# Exploring nanobody loop substitutions against a sigma-70 region 2 protein

Target, an RNA polymerase sigma-70 region 2 domain-containing protein from Pseudonocardiales bacterium (possibly one domain of it): MDEPHVFGPRPLAGFLSTMCGDGADDLLVAAGRGDMVAFADFYDRTVHAVYGLLRGVLGEAGGADQAAQRVYLTLWRTAPWFDPAGVSACSVLLLAARRELVKPLRAILAK

Starting binder, a 124-residue nanobody (VHH): QVQLVESVGGLVQPGDSLRLSCAASGPGFSIYSMAWFRQVPGKEREFVSHINPLLFTHYADSVEGRFTISRDSAKRTVYLQMNTLAPEDTAAYYCAAARMLGGPRNRELEVVSWGQGTLVTVSS

The two are predicted to dock like this:
Amino acid sequence: MDEPHVFGPRPLAGFLSTMCGDGADDLLVAAGRGDMVAFADFYDRTVHAVYGLLRGVLGEAGGADQAAQRVYLTLWRTAPWFDPAGVSACSVLLLAARRELVKPLRAILAK
Amino acid sequence: QVQLVESVGGLVQPGDSLRLSCAASGPGFSIYSMAWFRQVPGKEREFVSHINPLLFTHYADSVEGRFTISRDSAKRTVYLQMNTLAPEDTAAYYCAAARMLGGPRNRELEVVSWGQGTLVTVSS
């Protein structure tokens, strides 16, 4: 009976803290300067939590793999303009993930 | 859970090349790091190489320069090109799907799925 383990609910604040960890802002700043290793580190620290969120809402057939790819492509492309004084890397990541979750709902409702 | 199937290995001569492939099915291939491990009977599995979804790679010292790992997202397949094979490369080779626990600079992997293994024999 084992789909990928969906852990029980956590408080949102704790989820955000666990997802990004220390240094996420610095990694995304470095990524914006072309440091691919920093971006890979940022990716590896965050992708499993992001994928779990996307998969939990979109389901098995909902395209969570492609959604995750688009989230990180967006972060990579926009990283040069990331300013940690205005917003955290974790917030930017969650906003990108939210956009992927809203797209299917808007398409359904527009019918 | 992602499922992994390695290609048939082989019997080769020292100095030969061989390419292993590992086909993945099921959810999450695009987000896992993929790795190769090998095992000689009576010993623990040892790390050979890994590649993350951003194509960053790492190799065990014993194979660096001789082996190359790659992945093809469209085919959902990971490869291990093994050049300049020597008898000490004789082992069962296992494909693995894994999480990187501290990024590519930290070589800590948590394996979530193993392939069944394929035998590579290098003899004179």
């Amino acid at each position: 009976m084992d789909e990928p383990h969906v852990f029980g609910p956590r408080p949102l604040a704790g989820f955000l803290s666990t997802m990004c960890g220390d240094g996420a802002d610095d990694l995304l700043v470095a990524a914006g300067r072309g440091d691919m290793v920093a971006f890979a580190d940022f990716y590896d620290r965050t992708v499993h939590a992001v994928y779990g969120l996307l998969r939990g809402v979109l389901g098995e057939a909902g395209g969570a793999d492609q959604a995750a790819q688009r989230v990180y492509l967006t972060l990579w492309r926009t990283a040069p303009w990331f300013d940690p004084a205005g917003v955290s890397a974790c917030s930017v990541l969650l906003l990108a993930a939210r956009r992927e979750l809203v797209k299917p709902l808007r398409a359904i409702l527009a019918k | 859970q992602v499922q992994l199937v390695e290609s048939v290995g082989g019997l080769v001569q020292p100095g030969d090349s061989l390419r292993l492939s590992c086909a993945a099915s099921g959810p999450g291939f695009s987000i896992y790091s993929m790795a190769w491990f090998r095992q000689v009977p009576g010993k623990e599995r040892e790390f050979v190489s890994h590649i993350n979804p951003l194509l960053f790679t790492h190799y065990a010292d014993s194979v660096e320069g001789r082996f190359t790992i790659s992945r093809d997202s469209a085919k959902r397949t990971v490869y291990l090109q093994m050049n300049t094979l020597a008898p000490e490369d004789t082992a069962a080779y296992y494909c693995a799907a894994a999480r990187m626990l501290g990024g590519p600079r930290n070589r800590e992997l948590e394996v979530v799925s193993w392939g069944q293994g394929t035998l590579v024999t290098v003899s004179s």

The site is a helical surface of the target. It offers nonpolar side chains (Met36, Val37, Phe39, Ala40, Val47, Ala68), aromatic and polar ones (Tyr43, His48, Tyr51, Gln69), acids (Asp41, Asp44, Asp65) and bases (Arg45, Arg55). Numbering is sequential along each chain and follows no antibody scheme.

All structures and effects here are computed, from a model's assessment of the interface, rather than measured. Each trial alters the binder's loops (CDR1, CDR2 and CDR3) in the current lead, the best design so far. That is initially the starting nanobody, which the model cannot place reliably on the target.

## Trial 1

What does Gly28→His/Phe56→Trp do to the starting design?

Result: Computed binding goes down. The substitutions give CDR1 a ring in place of a flexible glycine and enlarge an aromatic side chain in CDR2. Neither design has a dependable placement, so contacts cannot explain the drop.

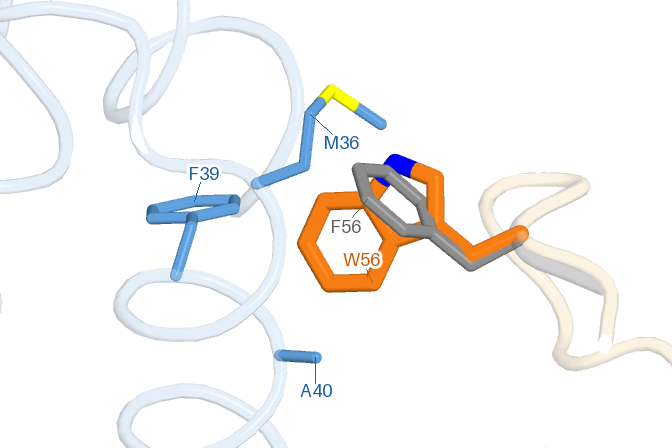
Phe56→Trp near target Met36, Phe39 and Ala40, with the old binder laid onto the new pose, the old side chain gray, the new one orange and target residues blue. The close-ups each come from a single predicted structure, whose polar contacts are dashed; the text goes by what most predictions agree on, which may be fewer bonds.

## Trial 2

How does Gly28→Asp/Ser30→Thr/Gly102→Ser fare?

Result: It scores below the current lead. CDR1 gains a negative charge and a branched side chain, and both CDR1 and CDR3 lose a glycine. Reduced backbone freedom could be the cost, but the pose remains too uncertain to tell.

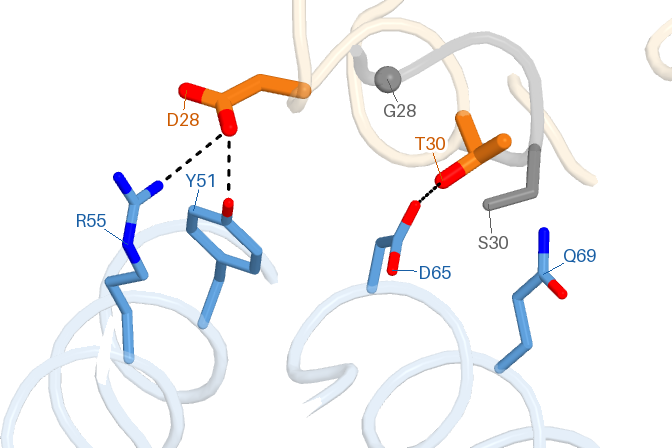
Gly28→Asp/Ser30→Thr, with target Tyr51, Arg55, Asp65 and Gln69.

## Trial 3

What happens with a phenylalanine in each of CDR1 and CDR2, Ile31→Phe/Pro53→Phe?

Result: The variant is expected to be a weaker binder. Both positions stay hydrophobic but grow, and CDR2 loses proline's backbone restraint. The extra nonpolar surface yields no reliable pose.

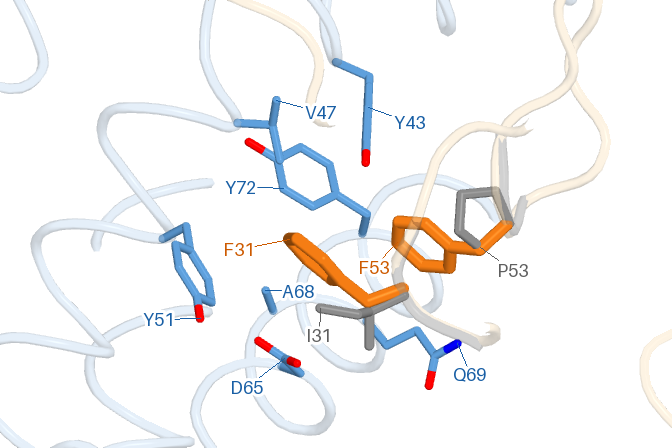
Ile31→Phe/Pro53→Phe near target Tyr43, Val47 and Tyr51, with the old binder laid onto the new pose.

## Trial 4

And with polar groups at the same positions, Ile31→Asn/Pro53→Tyr?

Result: This pair is predicted to destabilize the complex, and the placement stays unresolved. As in trial 3, an aromatic ring replaces Pro53 while Ile31 also changes, so neither position can be blamed alone.

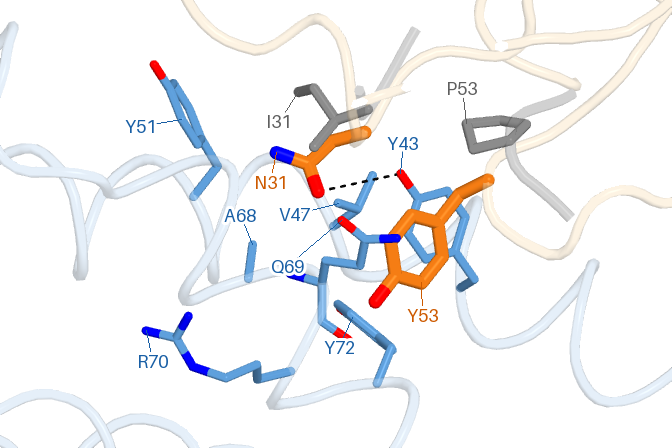
Ile31→Asn/Pro53→Tyr, with target Tyr43, Val47, Tyr51 and Tyr72.

## Trial 5

What is the effect of Gly28→Lys/Pro104→Ile?

Result: Computed binding is about unchanged, and the current lead stays. A positive charge in CDR1 and a branched hydrophobic residue in CDR3 leave the pose unsettled. They may each matter little, or they may offset one another.

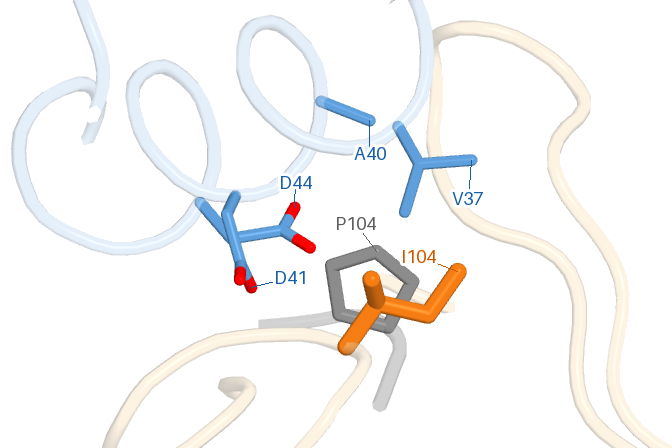
Pro104→Ile, with target Val37, Ala40, Asp41 and Asp44.

## Trial 6

Where does Ile31→Thr/Gly103→Leu/Arg105→Thr leave the design?

Result: It scores below the current lead. Position 31 keeps its branching but becomes smaller and more polar, while CDR3 gains a leucine and loses a positive charge. There are no trustworthy contacts to say which matters.

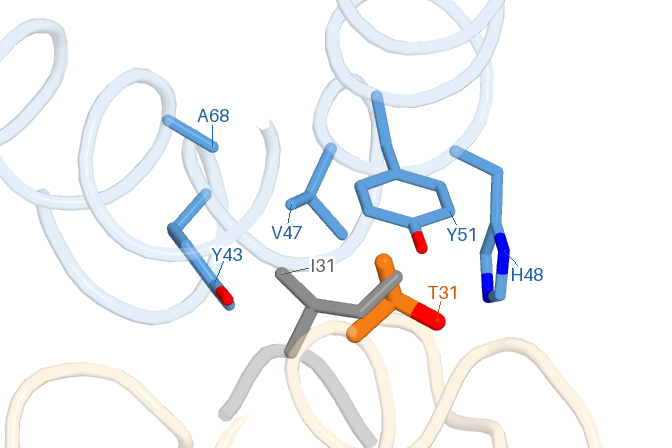
Ile31→Thr, with target Tyr43, Val47, His48, Tyr51 and Ala68.

## Trial 7

What comes of Ile31→Lys/Leu54→Ile?

Result: Computed binding falls. Lysine puts a charge at a hydrophobic CDR1 position, and isoleucine moves the branch of the CDR2 side chain closer to the backbone. The model still finds no firm placement, leaving the cause open.

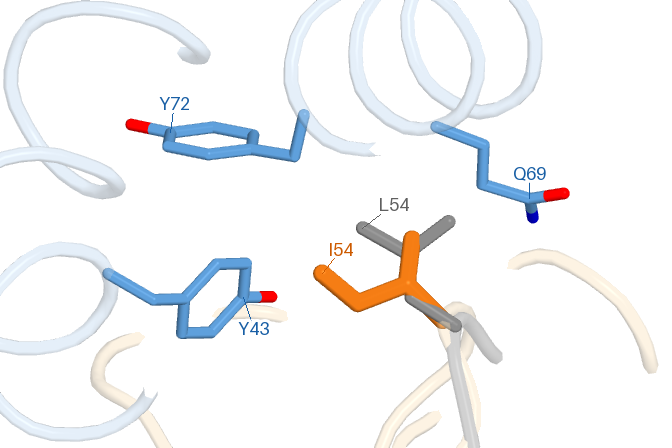
Leu54→Ile near target Tyr43, Gln69 and Tyr72, with the old binder laid onto the new pose.

## Trial 8

How does a change in each loop, Tyr32→Ala/Leu54→Tyr/Arg105→His, compare?

Result: A weaker binder is expected. CDR1 loses an aromatic ring, CDR2 gains one, and CDR3 gives up a full positive charge. The pose is again too doubtful to interpret, and the starting design remains the current lead.

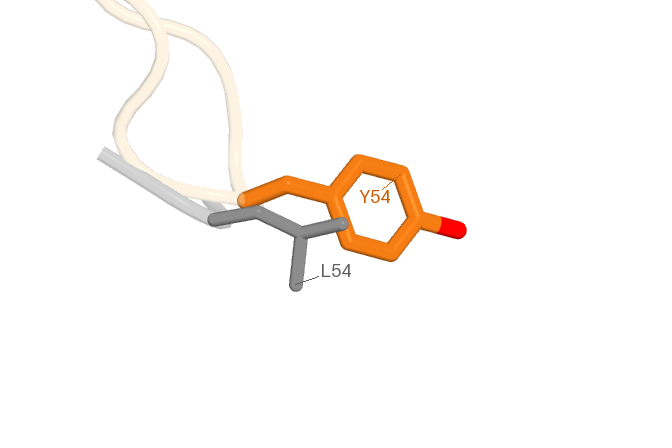
Leu54→Tyr, with the old binder laid onto the new pose and no target residue close enough to draw.

## Trial 9

What follows from Ser33→Pro/Gly102→Lys?

Result: The pair is predicted to stabilize the complex, and this design becomes the current lead. The nanobody now has a credible pose. Its Pro33 rests against the target's Asp44, while its Lys102 only grazes the target's Asp41 and Arg45.

Proline may hold CDR1 in a useful shape, and lysine may suit the nearby acids, though no salt bridge appears. Because they arrive together, neither earns the credit alone.

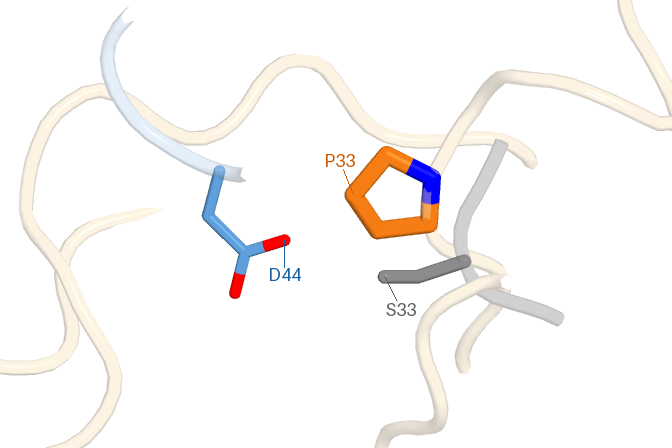
Ser33→Pro, with target Asp44.

## Trial 10

What does Ile31→Leu/Leu54→Val/Arg99→Tyr do?

Result: Computed binding goes down sharply, and the pose becomes unreliable. All three original residues touch the target in the current lead. Ile31 hydrogen-bonds through its backbone to target Tyr43 and lies against Tyr51 and Asp65. Leu54 nestles against target Phe39, Ala40 and Tyr43, and Arg99 leans on target His48.

Leucine reshapes position 31 and valine shortens position 54, so a close fit may be spoiled even though both stay hydrophobic. Tyrosine at 99 could also be responsible.

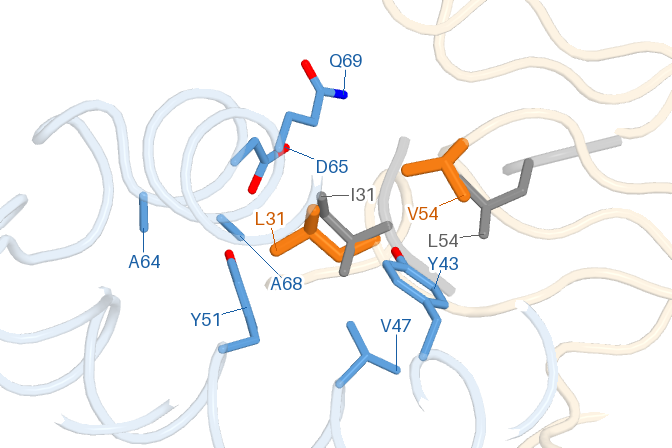
Ile31→Leu/Leu54→Val, with target Tyr43, Val47, Tyr51 and Asp65.

## Trial 11

How does the complex respond to Ser30→Asp/Arg99→Ile/Pro104→Asn?

Result: The variant scores above the current lead and replaces it. Ile99 keeps arginine's contact with target His48, suggesting that nonpolar surface is enough there. The binder's unchanged Tyr32 also gains a hydrogen bond to His48.

The other changes look less helpful. Ser30 only brushed target Tyr43, Asp65 and Gln69, and Asp30 now puts a negative charge close to Asp65. Asn104 loses proline's contact with target Asp41 and makes no lasting one of its own. The gain belongs to the set, and need not come from every member.

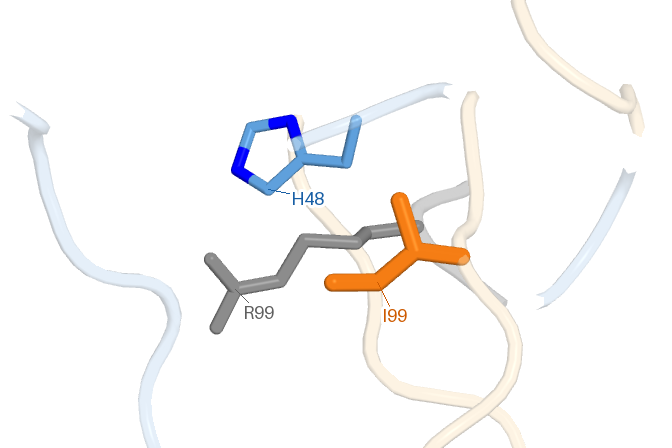
Arg99→Ile, with target His48.

## Trial 12

What is the outcome of Gly28→Ser/Pro33→Ser/Glu108→Asn?

Result: The design is expected to be a much weaker binder, and it no longer has a well-defined placement. In the current lead, Gly28 makes a backbone hydrogen bond to target Tyr51 and Pro33 sits against target Asp44. Glu108 has no consistent contact.

The two CDR1 substitutions are therefore the likelier causes. Serine may disfavor the backbone shape that glycine allows at 28, and at 33 it undoes the proline from trial 9.

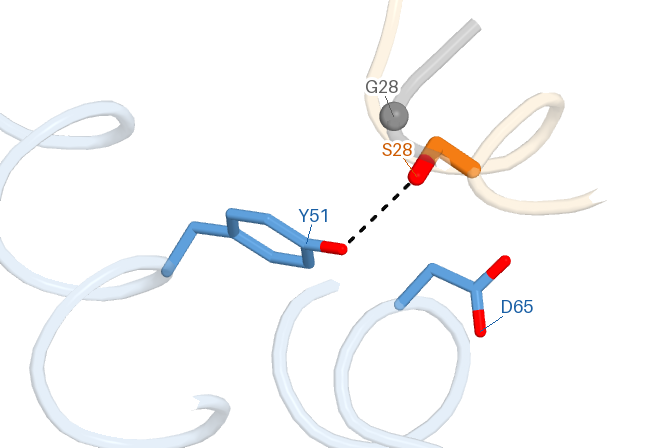
Gly28→Ser, with target Tyr51 and Asp65.

## Trial 13

What happens with Asp30→Trp/Tyr32→Met/His50→Ser?

Result: These substitutions are predicted to destabilize the complex greatly, leaving no dependable pose. Tryptophan removes the like-charge pairing with target Asp65 but adds considerable bulk. Methionine lacks the ring and hydroxyl of Tyr32, which lay against target His48 and Tyr51 and hydrogen-bonded to His48. The binder's His50 had only a glancing contact with target Asp44.

Losing Tyr32 is a plausible cause, although crowding at 30 or lost support at 50 could contribute.

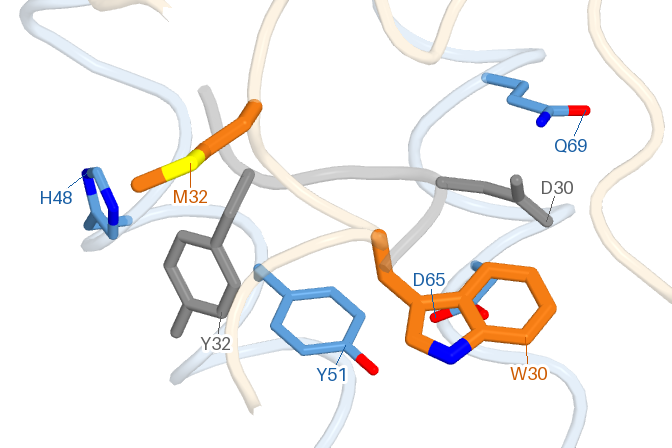
Asp30→Trp/Tyr32→Met, with target His48, Tyr51, Asp65 and Gln69.

## Trial 14

What does Thr57→Ala/Ala98→Ile/Glu108→Arg bring?

Result: Computed binding goes up, making this the current lead. None of these positions, one in CDR2 and two in CDR3, holds a persistent target contact before or after. Elsewhere, the binder's Leu54 gains contact with target Tyr43, while Ile31 leaves target Gln69 and Tyr32 loses both its packing and its hydrogen bond with target His48.

These shifts do not readily explain the gain. Altered loop shape, or a more positive binder facing an acidic patch, might contribute.

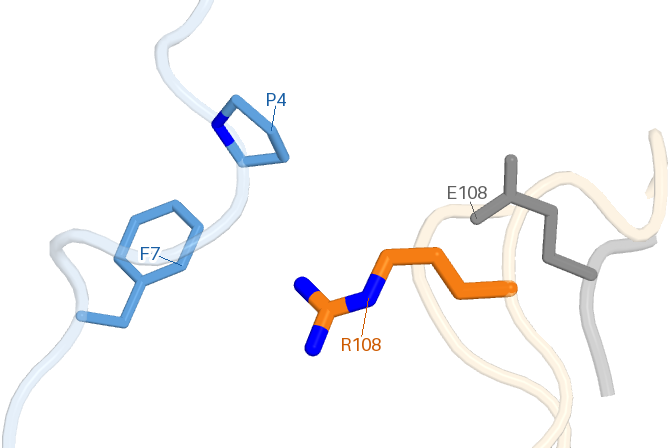
Glu108→Arg near target Pro4 and Phe7, with the old binder laid onto the new pose.

## Trial 15

How do two CDR3 substitutions, Asn106→Ser/Leu109→Phe, play out?

Result: The variant scores far above the current lead and takes its place. Neither position engages the target consistently, before or after. However, the binder's Asn104, introduced in trial 11, now makes a backbone hydrogen bond to target Asp41, and both hydrogen-bonds to and rests against target Asp44.

An asparagine amide is a good hydrogen-bond donor for a carboxylate. The smaller residue at 106 and the ring at 109 may together reshape CDR3 so that Asn104 can reach these acids.

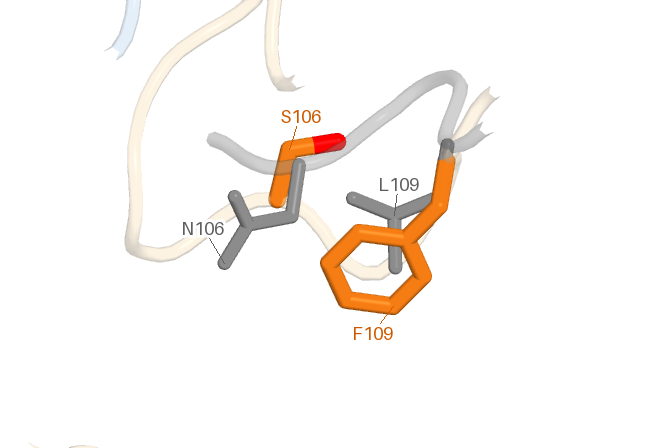
Asn106→Ser/Leu109→Phe, with no target residue close enough to draw.

## Trial 16

What is the effect of Ile31→Tyr/Lys102→His?

Result: Computed binding drops steeply, and the placement becomes uncertain. Ile31 had its backbone hydrogen bond to target Tyr43 and its contacts with Tyr51 and Asp65, whereas Lys102 only skimmed target Arg45.

Tyrosine may fit poorly where isoleucine sat, though losing lysine's charge could also matter. Every design that replaces Ile31 fares worse, but each carries other substitutions too.

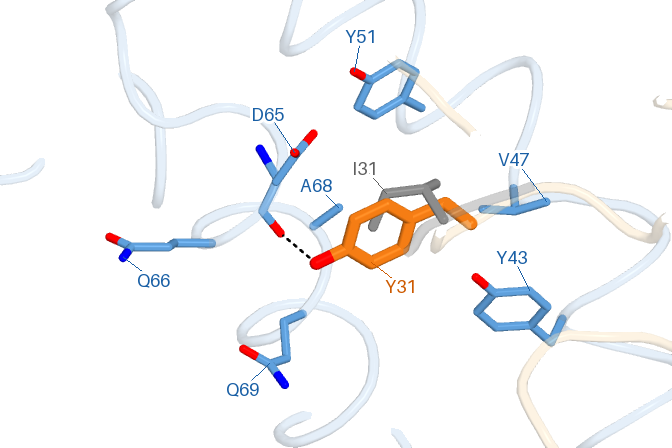
Ile31→Tyr, with target Tyr43, Val47, Tyr51 and Asp65.

## The best design

The design from trial 15 is the best overall, with a confidently modelled interface and far stronger predicted binding than the start. It carries Ser30→Asp/Ser33→Pro/Thr57→Ala/Ala98→Ile/Arg99→Ile/Gly102→Lys/Pro104→Asn/Asn106→Ser/Glu108→Arg/Leu109→Phe.

Its sequence: QVQLVESVGGLVQPGDSLRLSCAASGPGFDIYPMAWFRQVPGKEREFVSHINPLLFAHYADSVEGRFTISRDSAKRTVYLQMNTLAPEDTAAYYCAAIIMLKGNRSRRFEVVSWGQGTLVTVSS

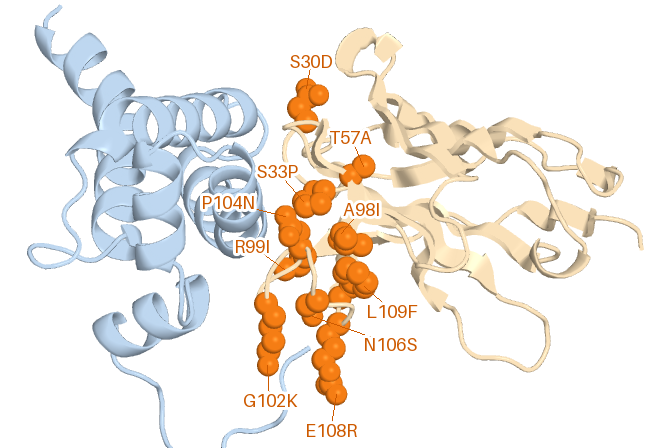
The whole final complex, with the target pale blue, the binder pale orange and side chains that differ from the start as orange spheres.

## What does this target want from a binder?

In CDR1, the predictions favor a close fit around target Tyr51. The binder's Gly28 makes backbone hydrogen bonds to Tyr51 and Asp65, and Pro27 lies against target Arg55. Branched, hydrophobic Ile31 contacts Tyr51 and Asp65 while its backbone bonds to target Tyr43, and aromatic Tyr32 also meets Tyr51. Asp30 is tolerated near Asp65, but nothing shows that its charge helps.

In CDR2, they favor nonpolar side chains against the target's hydrophobic patch: Pro53 on Tyr43, Leu54 on Phe39, Ala40 and Tyr43, and Phe56 on Met36, Val37 and Ala40.

At the target's acids, they favor hydrogen-bond donors. The binder's Asn52 and Asn104 both bond to Asp44, and the Asn104 backbone reaches Asp41. Hydrophobic Met100 and Ile99 add packing against target Asp44 and His48, respectively.

The predictions also favor keeping Pro33 and the substitutions from trials 14 and 15, which may act through loop shape. They argue against replacing Ile31, Tyr32 or Leu54, and against larger aromatic side chains at 53 and 56. Since every trial combines substitutions, these preferences are inferences about individual positions.